A phenylalanine at the end of a strand, with an isoleucine beside it in the adjoining loop, marks this site on the Ig-like V-type domain of mouse pregnancy-specific glycoprotein 22. The binder is a nanobody, and both chains are numbered sequentially. All structures here are modeled, so every effect on binding is a prediction, not a measurement.

Target sequence: PVPPHAAEGERVLLQVHNLPEDVQTFLWYKGVYSTQSFKITEYSIVTESLINGYAHSGREILFINGSLLLQDVTEKDSGFYTLVTIDSNVKVETAHVQVNV

Starting nanobody: EVQLVESGGRLVRTGGSLRLSCAASGFTFSKHQMGWFRQAPGKEREVVAAITGRDDVTWHADFVKGRFTISRDNAKNTVYLQMNSLKPEDTAVYYCAALIELGPDYYRLYWGQGTQVTVSS

Here is the predicted structure of the unmutated complex.
Amino acid sequence: PVPPHAAEGERVLLQVHNLPEDVQTFLWYKGVYSTQSFKITEYSIVTESLINGYAHSGREILFINGSLLLQDVTEKDSGFYTLVTIDSNVKVETAHVQVNV
Amino acid sequence: EVQLVESGGRLVRTGGSLRLSCAASGFTFSKHQMGWFRQAPGKEREVVAAITGRDDVTWHADFVKGRFTISRDNAKNTVYLQMNSLKPEDTAVYYCAALIELGPDYYRLYWGQGTQVTVSS
Repeated sequence: PVPPHAAEGERVLLQVHNLPEDVQTFLWYKGVYSTQSFKITEYSIVTESLINGYAHSGREILFINGSLLLQDVTEKDSGFYTLVTIDSNVKVETAHVQVNV
Repeated sequence: EVQLVESGGRLVRTGGSLRLSCAASGFTFSKHQMGWFRQAPGKEREVVAAITGRDDVTWHADFVKGRFTISRDNAKNTVYLQMNSLKPEDTAVYYCAALIELGPDYYRLYWGQGTQVTVSS
């Protein structure tokens, strides 16, 4: 029941809801663009593997449900984060989540 | 060698309660994310709940929220799923899972063998 903003040094969980039952890949990006340089992490249900991307700061943990936990946040962590999901039919869905620190 | 051994699944009546346990070995339990998945006959395996290492931050699927609670006991290398207000729709094989670090920036998901939960109407 924590509100969407957080104080510096706290943890923020970027929750995912209403995911398709057949989702196969989760990708999280810092910002509103889903380019390789902004990728924080990805998880593939098919390969059962998680790989951190170039934008991973060491303070992010991806839950196996696709949610992203930000640890020890600072004002620099404020802004949008983008979740990209790919389902079994290779349909891509994008959602944006705003974090206020 | 990673091992995850679930226990506690059994037949219960609608409205009943059940606690599942998963004993873990072969990795540093306290630092790794643990989770519970379930698979009903003819359906795909779905995530039920997850809990981080160290900080014990939890997540629960909407279909079980308020009824199921994941927890862990790092001293016993065990993760639990407390299941209350059980419904026939909760009938499934429940699997314990661990997301284990194999190298820098690389993790793999490991599974137990599952324990059957059956909820009668």

In the starting design, the binder's CDR2 and nearby residues surround target Phe63 and Ile64, while CDR3 pairs backbone to backbone with the target strand from Glu48 to Asn52. Each mutant changes the binder and is compared with the best design so far.

## Position 57

Is valine 57 to serine a predicted upgrade over the starting design for binding? No, it's a sideways move. In CDR2, valine rests against target Phe63 and Leu69, whereas serine hydrogen-bonds to target Arg11, and binder Thr52 and Trp59 gain packing nearby. The gains and losses may cancel, and valine stays.

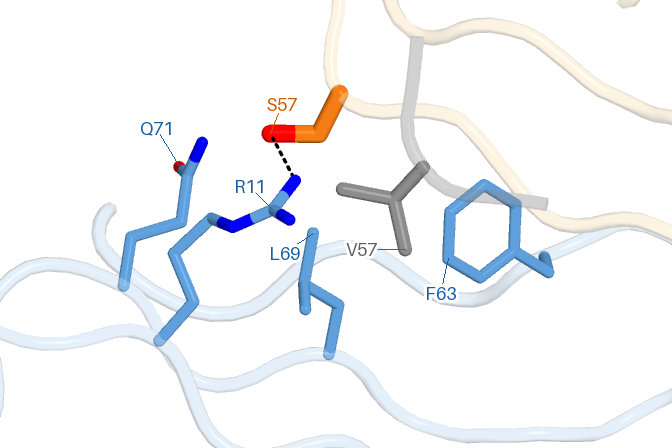
Valine 57 to serine, with the old side chain gray, the new one orange, and target Arg11, Phe63, Leu69 and Gln71 blue. These views use one predicted model apiece and draw its polar contacts as dashes; a bond that most other predictions lack is treated as absent in the text.

## Positions 99 and 105

Do leucine 99 to methionine and aspartate 105 to phenylalanine give better affinity? No, poorer predicted affinity. In CDR3, Leu99 touches target Ile64, and Asp105 hydrogen-bonds to target Asn52. The mutant cannot be placed reliably on the target. Phenylalanine lacks aspartate's polar group, but either change could be responsible.

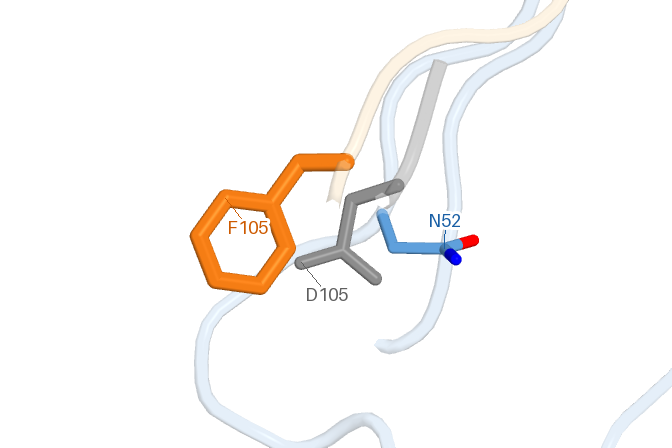
Aspartate 105 to phenylalanine, beside target Asn52.

## Position 107

Is binding lower or higher after tyrosine 107 to methionine? Lower, by prediction. This CDR3 tyrosine lies against target Leu50 and pairs with its backbone. The mutant's placement is uncertain, but a flexible chain may cover the leucine less well than a flat ring.

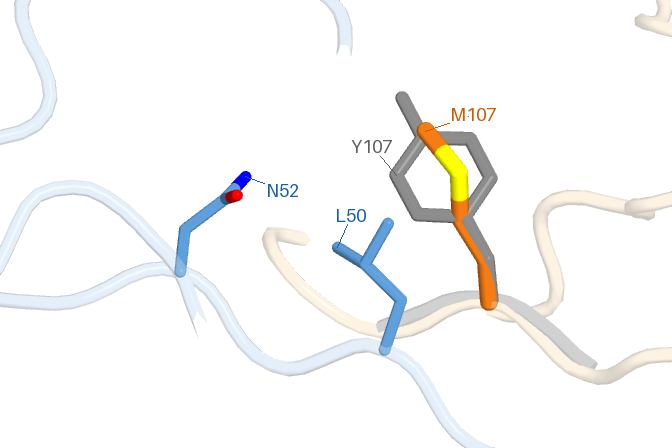
Tyrosine 107 to methionine, with target Leu50 and Asn52.

## Positions 35 and 107

Are glycine 35 to alanine and tyrosine 107 to isoleucine an upgrade for binding? No, they are a large predicted downgrade. Gly35 in CDR1 only grazes target Ile64, and the mutant yields no dependable model. An added methyl could crowd that spot, or losing the ring at target Leu50 could suffice.

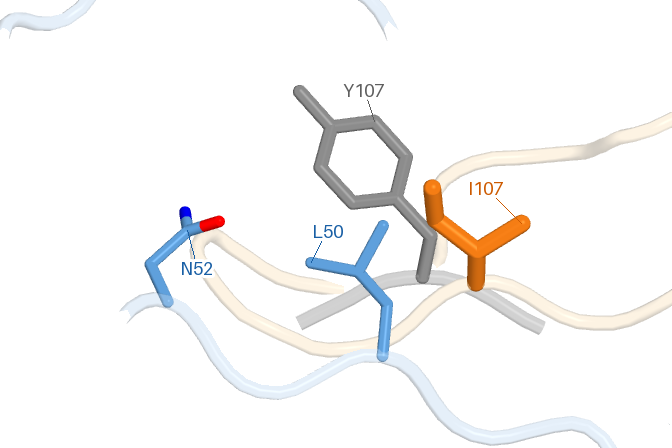
Tyrosine 107 to isoleucine, with target Leu50 and Asn52.

## Position 107 again

Does tyrosine 107 to valine give better affinity? No, much poorer computed affinity. No reliable contacts are available, but a lone change here is enough for a large loss. A short, beta-branched side chain probably substitutes badly for the ring over target Leu50.

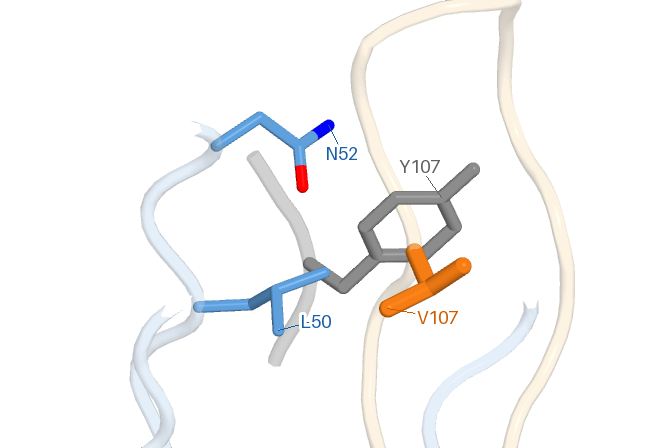
Tyrosine 107 to valine, with target Leu50 and Asn52.

## Positions 31 and 105

Is binding lower or higher after lysine 31 to asparagine and aspartate 105 to asparagine? Neither; it is predicted to be essentially the same. Position 31 in CDR1 makes no lasting target contact either way. Binder Asn105 keeps aspartate's shape and its hydrogen bonds to target Asn52. Neither change is kept.

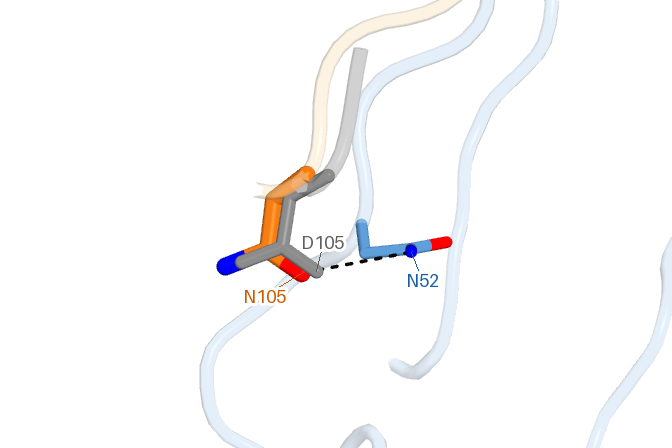
Aspartate 105 to asparagine, beside target Asn52.

## Position 106

Is tyrosine 106 to aspartate an upgrade for binding? No, it's a steep predicted downgrade. The CDR3 tyrosine hydrogen-bonds to target Ser49 and lies across both that residue and Ile51. The mutant has no trustworthy pose, though a small, charged group seems ill suited to covering an isoleucine.

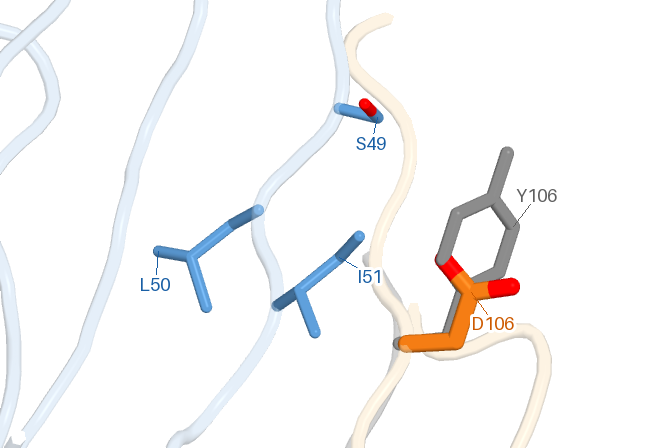
Tyrosine 106 to aspartate, with target Ser49, Leu50 and Ile51.

## Positions 99 and 109

Do leucine 99 to isoleucine and leucine 109 to glutamine give better affinity? No, poorer affinity is expected. In CDR3, Leu99 meets target Ile64, while Leu109 leans on target Glu48 and bonds to its backbone. Altered branching or added polarity might disturb this fit, but the mutant's contacts are unresolved and the changes cannot be separated.

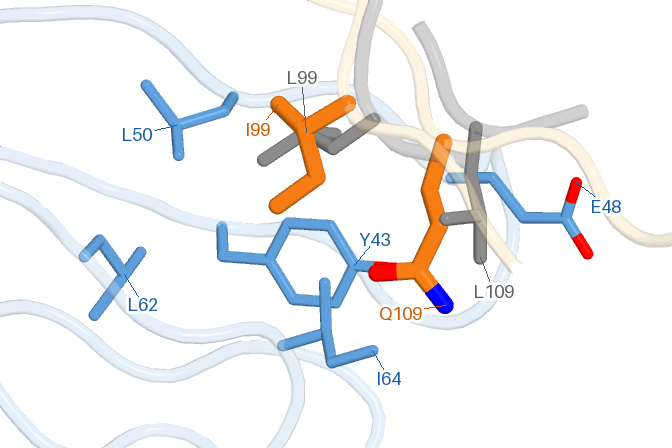
Leucine 99 to isoleucine and leucine 109 to glutamine, with target Tyr43, Glu48, Leu50, Leu62 and Ile64.

## Positions 59 and 108

Is binding lower or higher after tryptophan 59 to asparagine and arginine 108 to lysine? Much higher, by prediction, and both changes carry forward.

In CDR2, Trp59 rests on target Asn65, whereas the smaller asparagine contacts target Phe63 and hydrogen-bonds to Asn65 and Ser67. In CDR3, Arg108 merely brushes the target, whereas lysine bonds to the backbone of target Thr47. Binder Thr52 also reaches target Ile61, and binder Asp62 bonds to target His17. Removing bulk may let the surfaces settle closer, but neither change can take the credit alone.

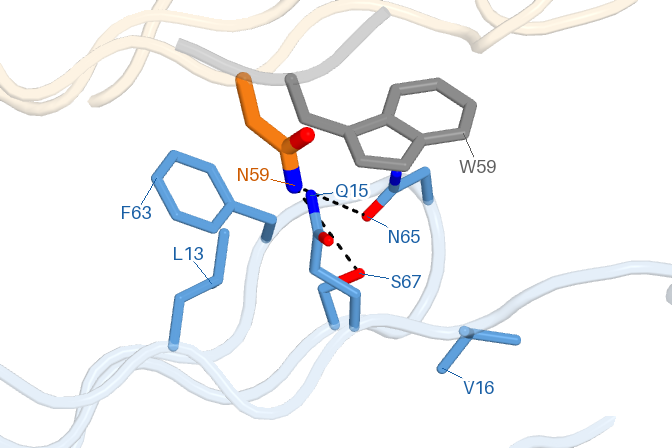
Tryptophan 59 to asparagine, with target Leu13, Phe63, Asn65 and Ser67.

## Position 105

Is aspartate 105 to asparagine alone an upgrade over the best design so far? No, it's a sideways move in predicted binding, and aspartate stays. The packing and hydrogen bonds with target Asn52 persist, suggesting that this contact does not need a negative charge.

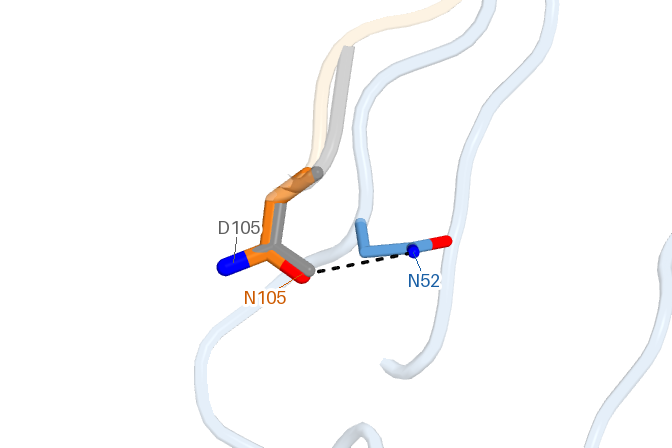
Aspartate 105 to asparagine, with target Asn52.

## Positions 105 and 109

Do aspartate 105 to tyrosine and leucine 109 to isoleucine give better affinity? No, far poorer predicted affinity. The original residues hold opposite ends of the CDR3 pairing, at target Asn52 and Glu48. The mutant cannot be positioned with confidence. Both mutants with a ring at 105 lose ground, but each carries another change, so the ring is only a suspect.

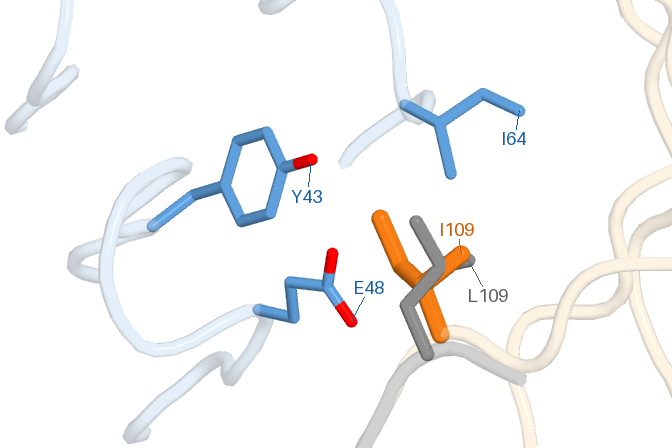
Leucine 109 to isoleucine, with target Tyr43, Glu48 and Ile64.

## Position 107 revisited

Is binding lower or higher after tyrosine 107 to alanine? Lower, in the model. Alanine retains the backbone hydrogen bond to target Leu50 but loses the packing against it. This supports the inference that the tyrosine side chain contributes something beyond strand pairing.

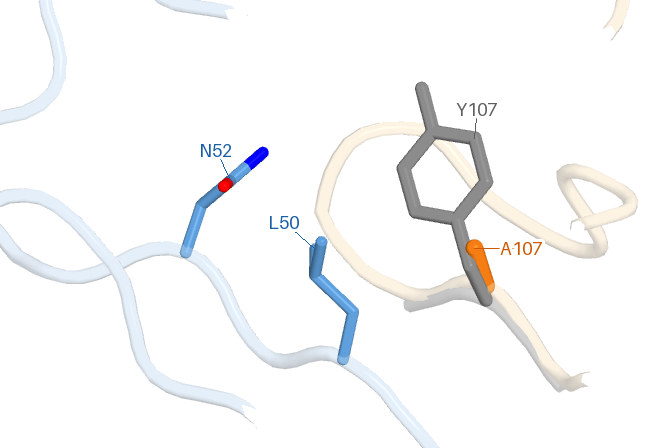
Tyrosine 107 to alanine, with target Leu50 and Asn52.

## Position 59

Is asparagine 59 to valine an upgrade for binding? Yes, it's a predicted upgrade, and valine is kept. It gives up the hydrogen bonds to target Asn65 and Ser67 and nestles against target Leu13, Phe63 and Asn65. Binder Arg45 also gains a salt bridge to target Glu48. A compact nonpolar group probably suits this largely hydrophobic patch better than an amide, which must shed water to bind.

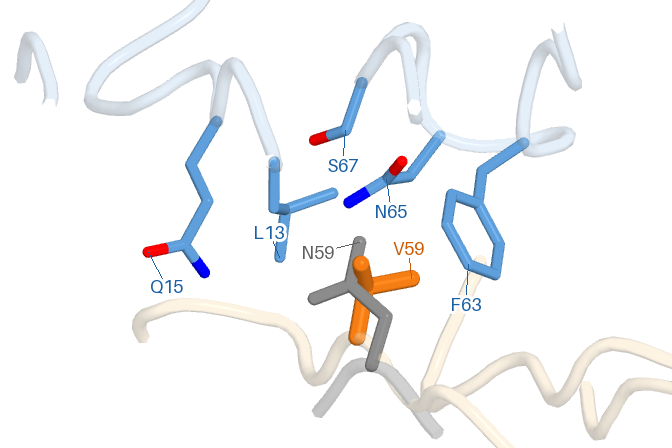
Asparagine 59 to valine, with target Leu13, Phe63, Asn65 and Ser67.

## Positions 33 and 52

Do glutamine 33 to phenylalanine and threonine 52 to valine give better affinity? No, much poorer expected affinity. Gln33 in CDR1 hydrogen-bonds to the backbone of target Leu62 and Ile64 and touches Phe63. Thr52 in CDR2 sits against target Ile61 and Phe63. Phenylalanine's side chain cannot supply those bonds, a plausible cause, although the pose is uncertain and valine may share the blame.

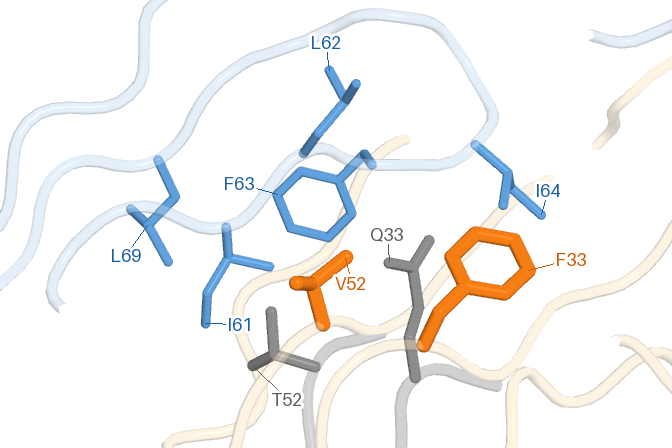
Glutamine 33 to phenylalanine and threonine 52 to valine, laid onto the earlier design's pose, with target Ile61, Leu62, Phe63 and Ile64.

## Position 55

Is binding lower or higher after aspartate 55 to arginine? Neither; computed binding is essentially the same, and aspartate stays. This CDR2 residue loses its salt bridge to target Arg11 and its hydrogen bond to target Gln71, and now puts a like charge near Arg11. The bridge from binder Arg45 to target Glu48 also disappears. These contacts do not explain the neutral result.

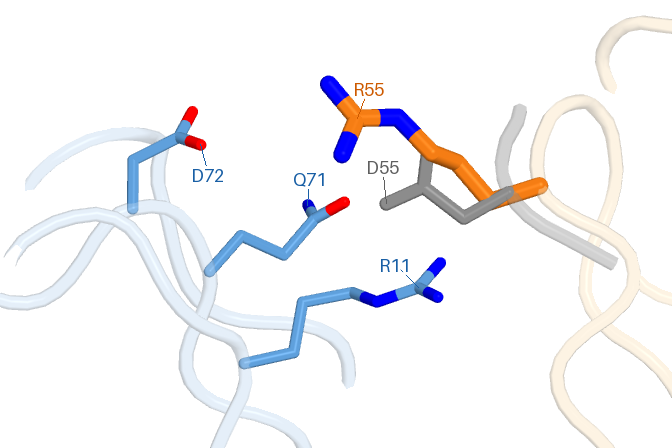
Aspartate 55 to arginine, with target Arg11, Gln71 and Asp72.

## Position 50

Is alanine 50 to glutamate an upgrade for binding? Yes, it's a predicted upgrade, and it is kept. This CDR2 position still touches target Phe63 and Ile64, and glutamate adds hydrogen bonds to the backbone of target Ile64 and Asn65. Carboxylates are good partners for a loop's backbone amides. That gain apparently outweighs binder Gln33 losing its contacts with target Phe63 and Ile64, and binder Arg45 losing its salt bridge.

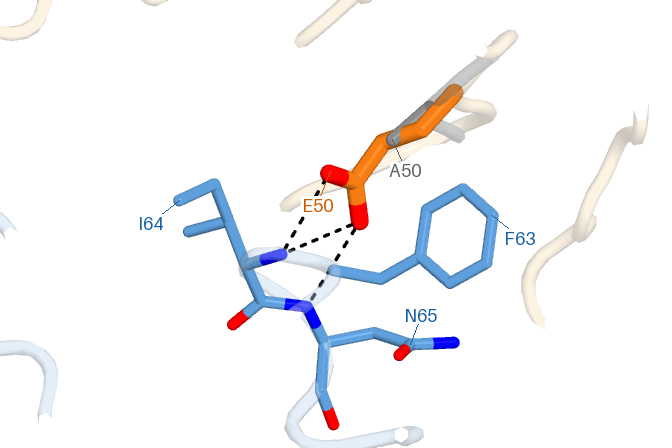
Alanine 50 to glutamate, with target Phe63, Ile64 and Asn65.

## What the target wants

The best design overall carries alanine 50 to glutamate, tryptophan 59 to valine and arginine 108 to lysine. Its interface is modeled confidently, and it is predicted to bind far better than the start.

Final nanobody: EVQLVESGGRLVRTGGSLRLSCAASGFTFSKHQMGWFRQAPGKEREVVAEITGRDDVTVHADFVKGRFTISRDNAKNTVYLQMNSLKPEDTAVYYCAALIELGPDYYKLYWGQGTQVTVSS

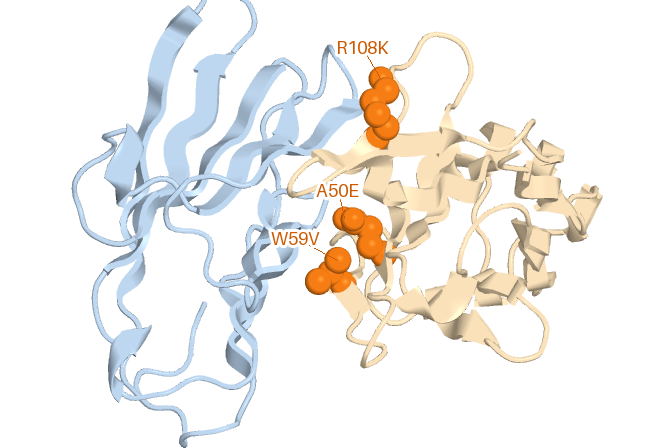
The whole final complex, with the target pale blue, the binder pale orange and side chains that differ from the start as orange spheres.

Around target Phe63 and Ile64, the predictions favor compact packing combined with hydrogen bonds to the target backbone. Binder Val59 covers target Leu13 and Phe63, framework Phe37 meets target Ile64, and binder Glu50 and Gln33 supply the polar groups.

Along the target strand from Glu48 to Asn52, they favor backbone pairing through binder positions 105, 107 and 109, with tyrosines at 106 and 107 covering target Ile51 and Leu50. Binder position 105 accepts aspartate or asparagine. The leucines at 99 and 109 and the lysine at 108 fit the best model, though none is tested alone.

The predictions argue against replacing either tyrosine with a smaller, nonaromatic residue and, less certainly, against rings at binder positions 33 and 105. The changes tried at binder positions 55 and 57, near target Arg11, make little predicted difference.